The site considered here posed a problem of mixed chemistry: aromatic and aliphatic side chains on helices lay beside loops rich in polar groups. A binder had to cover the oily surface while replacing the hydrogen bonds to water that the loops would lose. The target was an Acinetobacter protein containing an antitoxin Xre/MbcA/ParS toxin-binding domain, and the binder was a 113-residue nanobody.

Target sequence: MDRSVILAKAVLKTGAILGIELDQLARVLGVDYTTILQLTALNPDSKQGEHAIILIRIFRLLYELNGGDMQWIRLYMNSPNHSTGGIPLQQIQQEIGLIKVLESLERISPK

Starting nanobody: QVQLQESGGGLVQPGGSLRLSCAASGTIPSFSTMGWYRQAPGKERELVASISGESNKVYAESVEGRFTISRDNVKNTLYLQMNSLKPEDTAMYYCRDGMRNSWGQGTQVTVSS

All structures and binding outcomes were predictions from a modeled interface, and none was measured. Residues were numbered sequentially along each chain, with no antibody numbering scheme. Every substitution was made in the binder, and each variant was compared with its parent, the best design up to that point.

T33S altered a CDR1 threonine that hydrogen-bonded to the backbone of target L65 and packed against target N66. Per the model, it probably lowered affinity. No reliable pose emerged, so the new contacts were unknown. Serine retains the hydroxyl, which suggested that the threonine methyl helped to fill space or orient that group.

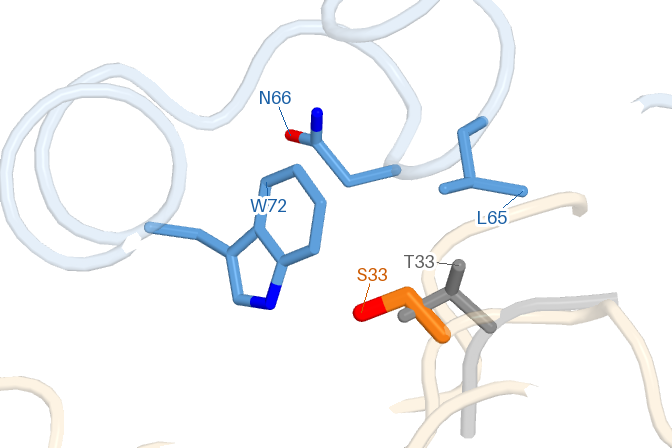
T33S beside target L65, N66 and W72, with the old side chain in gray, the new one in orange and target residues in blue. Throughout, dashed lines are the polar contacts of just the one model drawn; a bond that most other predictions lack is treated as absent in the text.

F31R and N56G were introduced together. In CDR1, F31 had rested on target P110, while N56 in CDR2 had hydrogen-bonded to target N81 and touched I108. This variant was predicted to bind comparably to the parent and was not retained. R31 bonded to the backbone of target R107 and packed on I108, whereas G56 only grazed S83. A gain at one position may have offset a loss at the other.

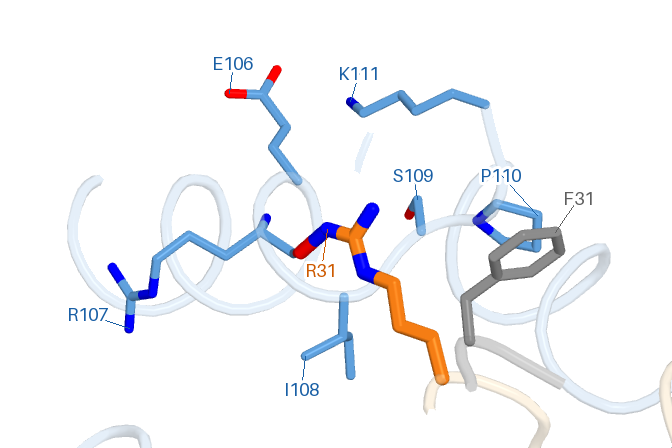
F31R near target R107, I108 and P110.

R96A truncated a CDR3 arginine that hydrogen-bonded to both the backbone and side chain of target N66. With it introduced, looser binding was predicted. The complex could not be posed with confidence, but alanine was presumably too short to reach N66.

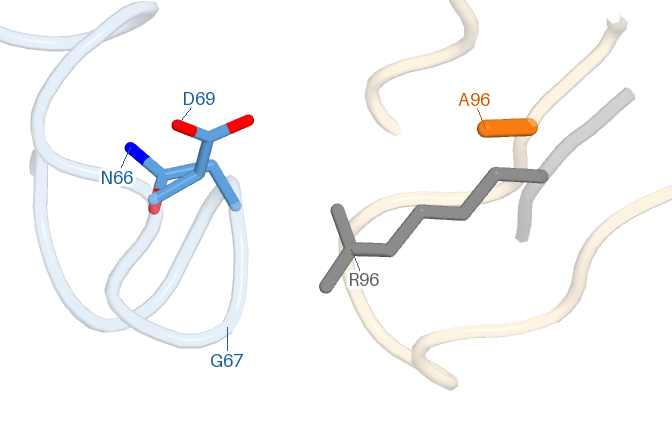
R96A near target N66, G67 and D69.

S52A and Y59Q changed two CDR2 residues with marginal contacts, S52 to target W72 and I108, and Y59 to target L75 and S79. The model indicated that the pair probably reduced affinity. No dependable pose was obtained, and the faint original contacts did not explain the loss.

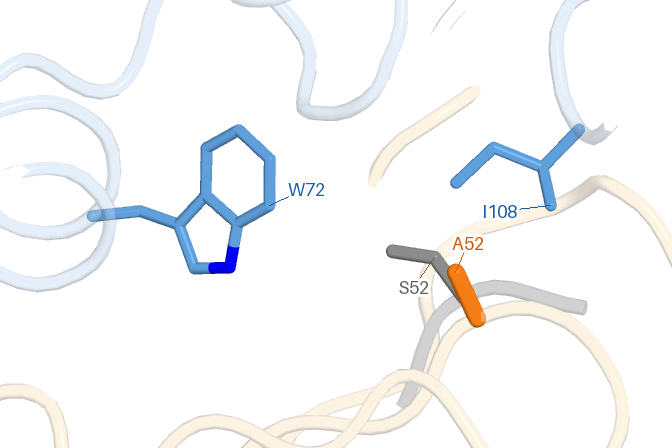
S52A near target W72 and I108.

S52L revisited that serine, together with V58I, which lengthened a CDR2 valine lying against target W72, L75 and Y76. The resulting binder was predicted to be far stronger and became the parent. L52 packed on target I108, which binder N56 no longer did, and I58 kept the valine's contacts while reaching target S79. Larger aliphatic groups probably covered the hydrophobic helical surface more fully, although their separate contributions were not resolved.

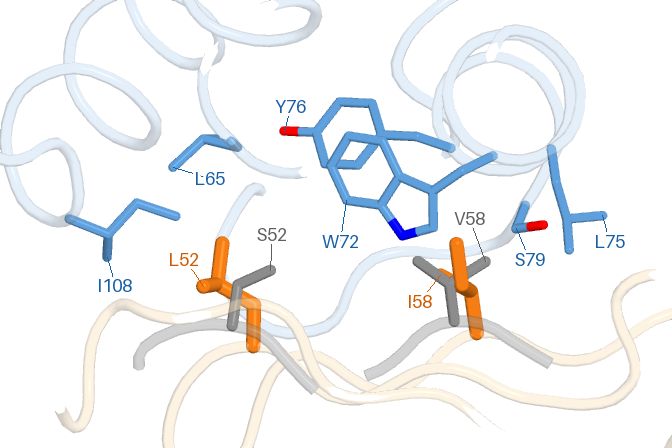
S52L and V58I among target W72, L75, Y76, S79 and I108.

E54D in CDR2 and M99R in CDR3 replaced residues with no persistent target contact. With both in place, tighter binding was predicted, and the pair was carried forward. D54 still had no steady partner, while R99 lay against target P110. That packing offered a plausible explanation, but neither substitution was examined alone.

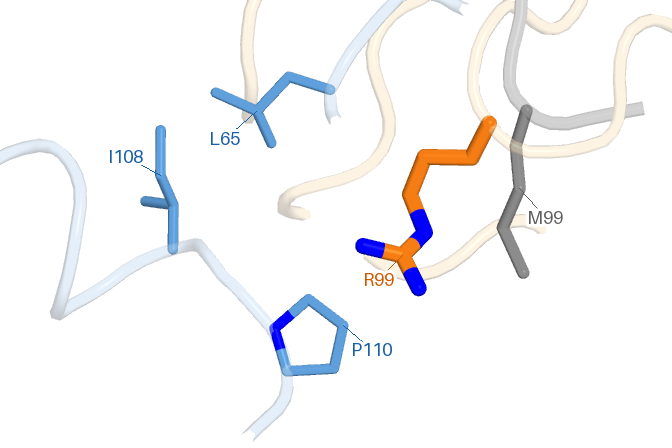
M99R near target L65, I108 and P110.

R96Y and R99Q removed two CDR3 arginines, the first bonded to target N66 and the second resting on P110. According to the model, affinity probably did not change, and the parent was kept. Y96 packed against N66 and Q99 stayed on P110. Binder S50 gained packing on target W72, while the backbone bond between binder G98 and target G67 disappeared. Unlike alanine, tyrosine may have been large enough to replace hydrogen bonding with surface contact.

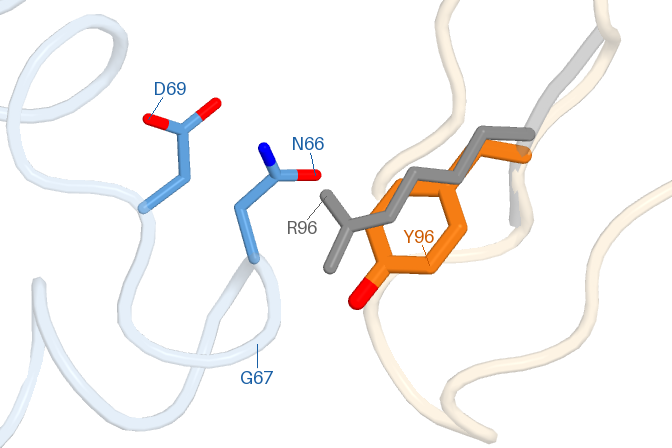
R96Y near target N66, G67 and D69.

F31I replaced a phenylalanine that, in this parent, only brushed target I108. The variant was computed to bind about as well as the parent and was set aside. I31 made the same glancing contact, consistent with a position at the rim of the interface.

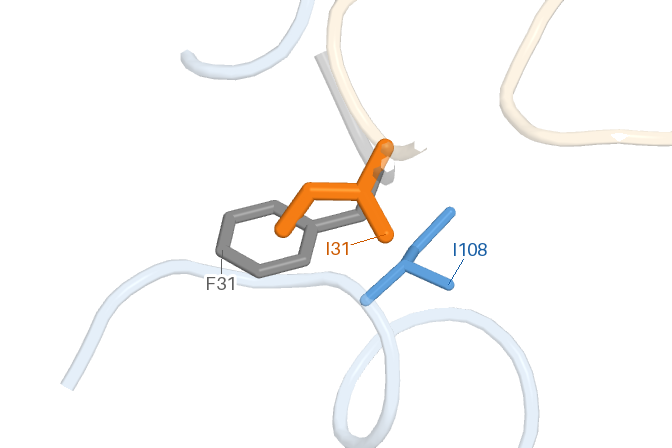
F31I near target I108.

G53P placed a ring at a CDR2 glycine that had no lasting contact with the target. Its introduction gave much tighter predicted binding, and this variant became the parent. P53 packed on target I108, and the adjacent binder D54 now touched I108 and hydrogen-bonded to target S83. Because proline restricts backbone rotation, it may have held the loop in a productive shape as well as adding apolar contact.

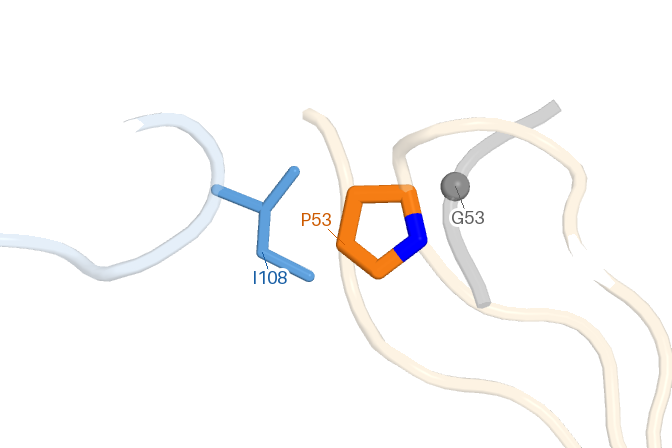
G53P near target I108.

T33A was combined with S50K in CDR2. T33 had bonded to the backbone of target L65 and packed on N66 and W72, and S50 had hydrogen-bonded to W72. Per the model, the pair probably lowered affinity sharply. A33 scarcely reached L65, and K50 lay against W72 without a hydrogen bond. Losing both hydroxyls, and perhaps burying a charge beside the indole, could have accounted for this.

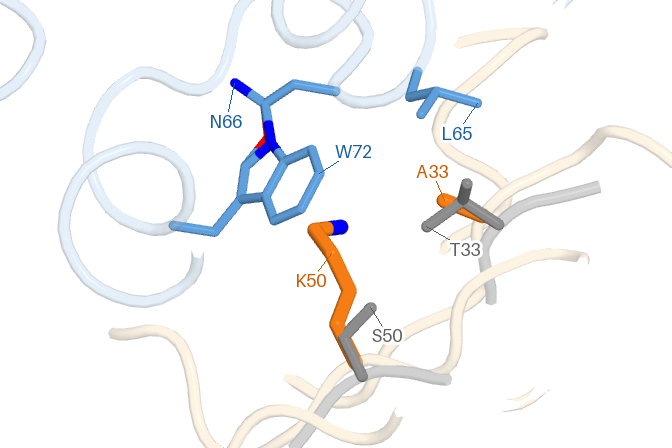
T33A and S50K beside target L65, N66 and W72.

D54Y and N56M changed the polar face of CDR2. D54 had bonded to target S83 and touched I108, and N56 by now formed hydrogen bonds with target N81, H82 and S83. This binder was predicted to be far weaker than the parent. Y54 packed on I108 and M56 on target Y76 and N81, but neither made a hydrogen bond. The polar loop had probably been covered without receiving replacement partners.

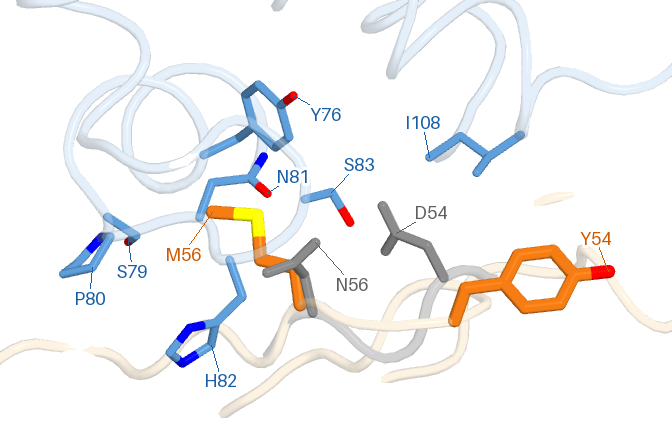
D54Y and N56M near target Y76, N81, H82, S83 and I108.

T33W enlarged the threonine lying against target L65, N66 and W72, while N56Q extended the amide bonded to target N81, H82 and S83. With these introduced, much looser binding was expected from the model. W33 packed on W72 but lost the L65 bond, and binder Y37 and R96 each lost a hydrogen bond to N66. Q56 bonded to the backbone of target P80 and H82. The bulky indole may have disturbed the network around N66.

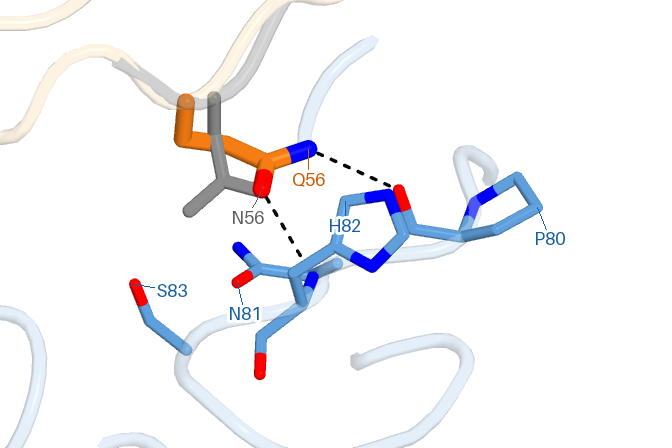
N56Q beside target P80, N81, H82 and S83.

N56Q was next paired with P53R, which replaced the proline resting on target I108. The model suggested that affinity was probably unaltered, and the parent was retained. R53 kept the I108 contact and bonded to the backbone of target R107, Q56 behaved as before, and binder Y37 stopped packing on target D69. The tolerance of glutamine here pointed to T33W as the likelier cause of the preceding loss, unless R53 was compensating.

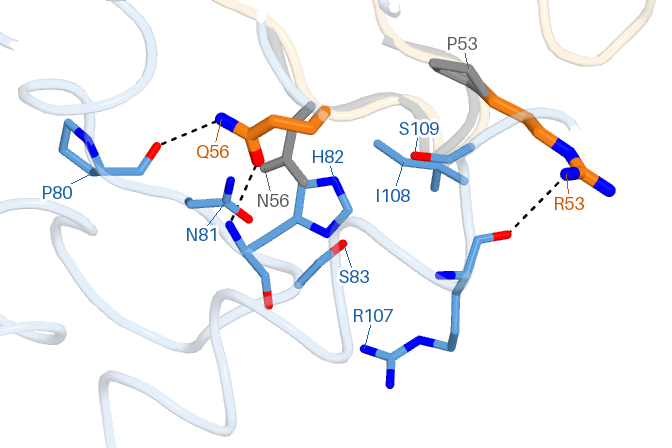
P53R and N56Q near target P80, N81, H82, R107 and I108.

R99K exchanged the arginine on target P110 for another long cation. The variant was predicted to match the parent and was not adopted. K99 packed on P110 as glutamine had, suggesting that this contact did not depend on a guanidinium group.

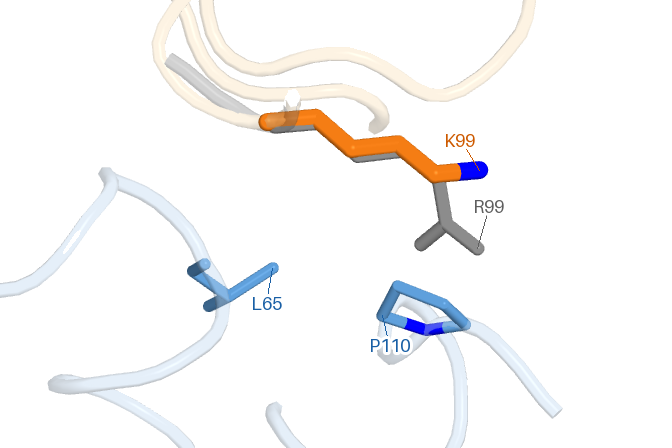
R99K near target L65 and P110.

P53L replaced the proline on target I108, and G98F replaced a CDR3 glycine whose backbone bonded to that of target G67. With both present, looser binding was predicted. L53 still touched I108, and F98 packed on target N66 and W72 but gave up the G67 bond. Binder S50 gained packing on W72, whereas binder T33 lost its L65 bond and N66 contact, and binder Y37 lost its bond to N66. Crowding by the phenyl ring was a plausible cause, though a more flexible CDR2 could have contributed.

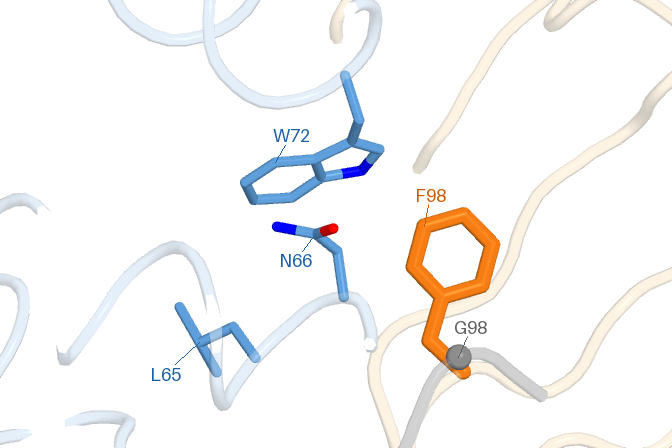
G98F near target L65, N66 and W72.

G98S added a small side chain to the same glycine opposite target G67. Per the model, it probably left affinity unchanged, and it was not kept. S98 packed on and hydrogen-bonded to target N66 in place of the G67 bond, while binder T33 lost its N66 contact and binder R96 lost a bond to N66. The interactions appeared to have been redistributed without net gain.

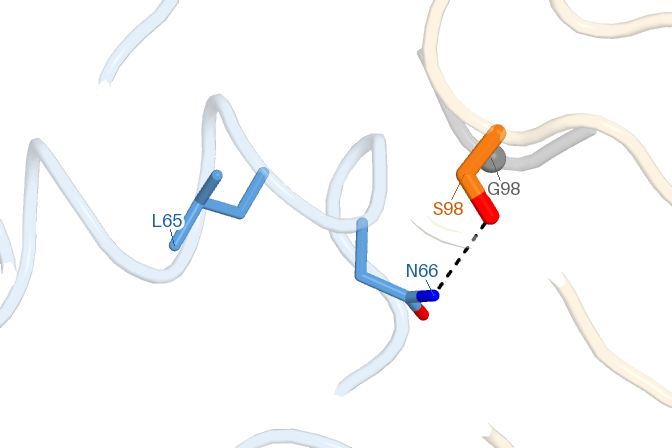
G98S near target L65 and N66.

The best design overall carried S52L, G53P, E54D, V58I and M99R. It had a confidently modeled interface and was predicted to bind far more strongly than the starting nanobody.

Final nanobody: QVQLQESGGGLVQPGGSLRLSCAASGTIPSFSTMGWYRQAPGKERELVASILPDSNKIYAESVEGRFTISRDNVKNTLYLQMNSLKPEDTAMYYCRDGRRNSWGQGTQVTVSS

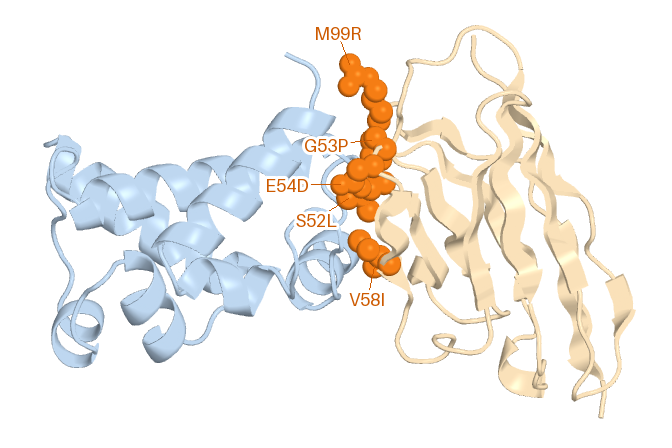
The final complex, with the target in pale blue, the binder in pale orange and side chains that differ from the start as orange spheres.

The predictions favored aliphatic coverage of the target's helices. In the best design, binder L52 lay on W72 and Y76, I58 on W72, L75 and Y76, and P53 on I108, while framework L47 packed on Q71, W72 and L75. The target's loops were best served by polar partners: binder D54 and N56 for the stretch from N81 to S83, and T33, Y37, R96 and G98 for that from L65 to D69. Binder S50 supplied a hydrogen bond to target W72.

Binder position 33 favored threonine, since even serine lowered predicted affinity. Position 96 appeared to need a large side chain and position 98 a small one, whereas 31 and 99 tolerated several chemistries. The predictions argued against bulky aromatics at 33 or 98, and against trading the hydrogen bonds at 50, 54 and 56 for packing alone, although those cautions rested on paired substitutions.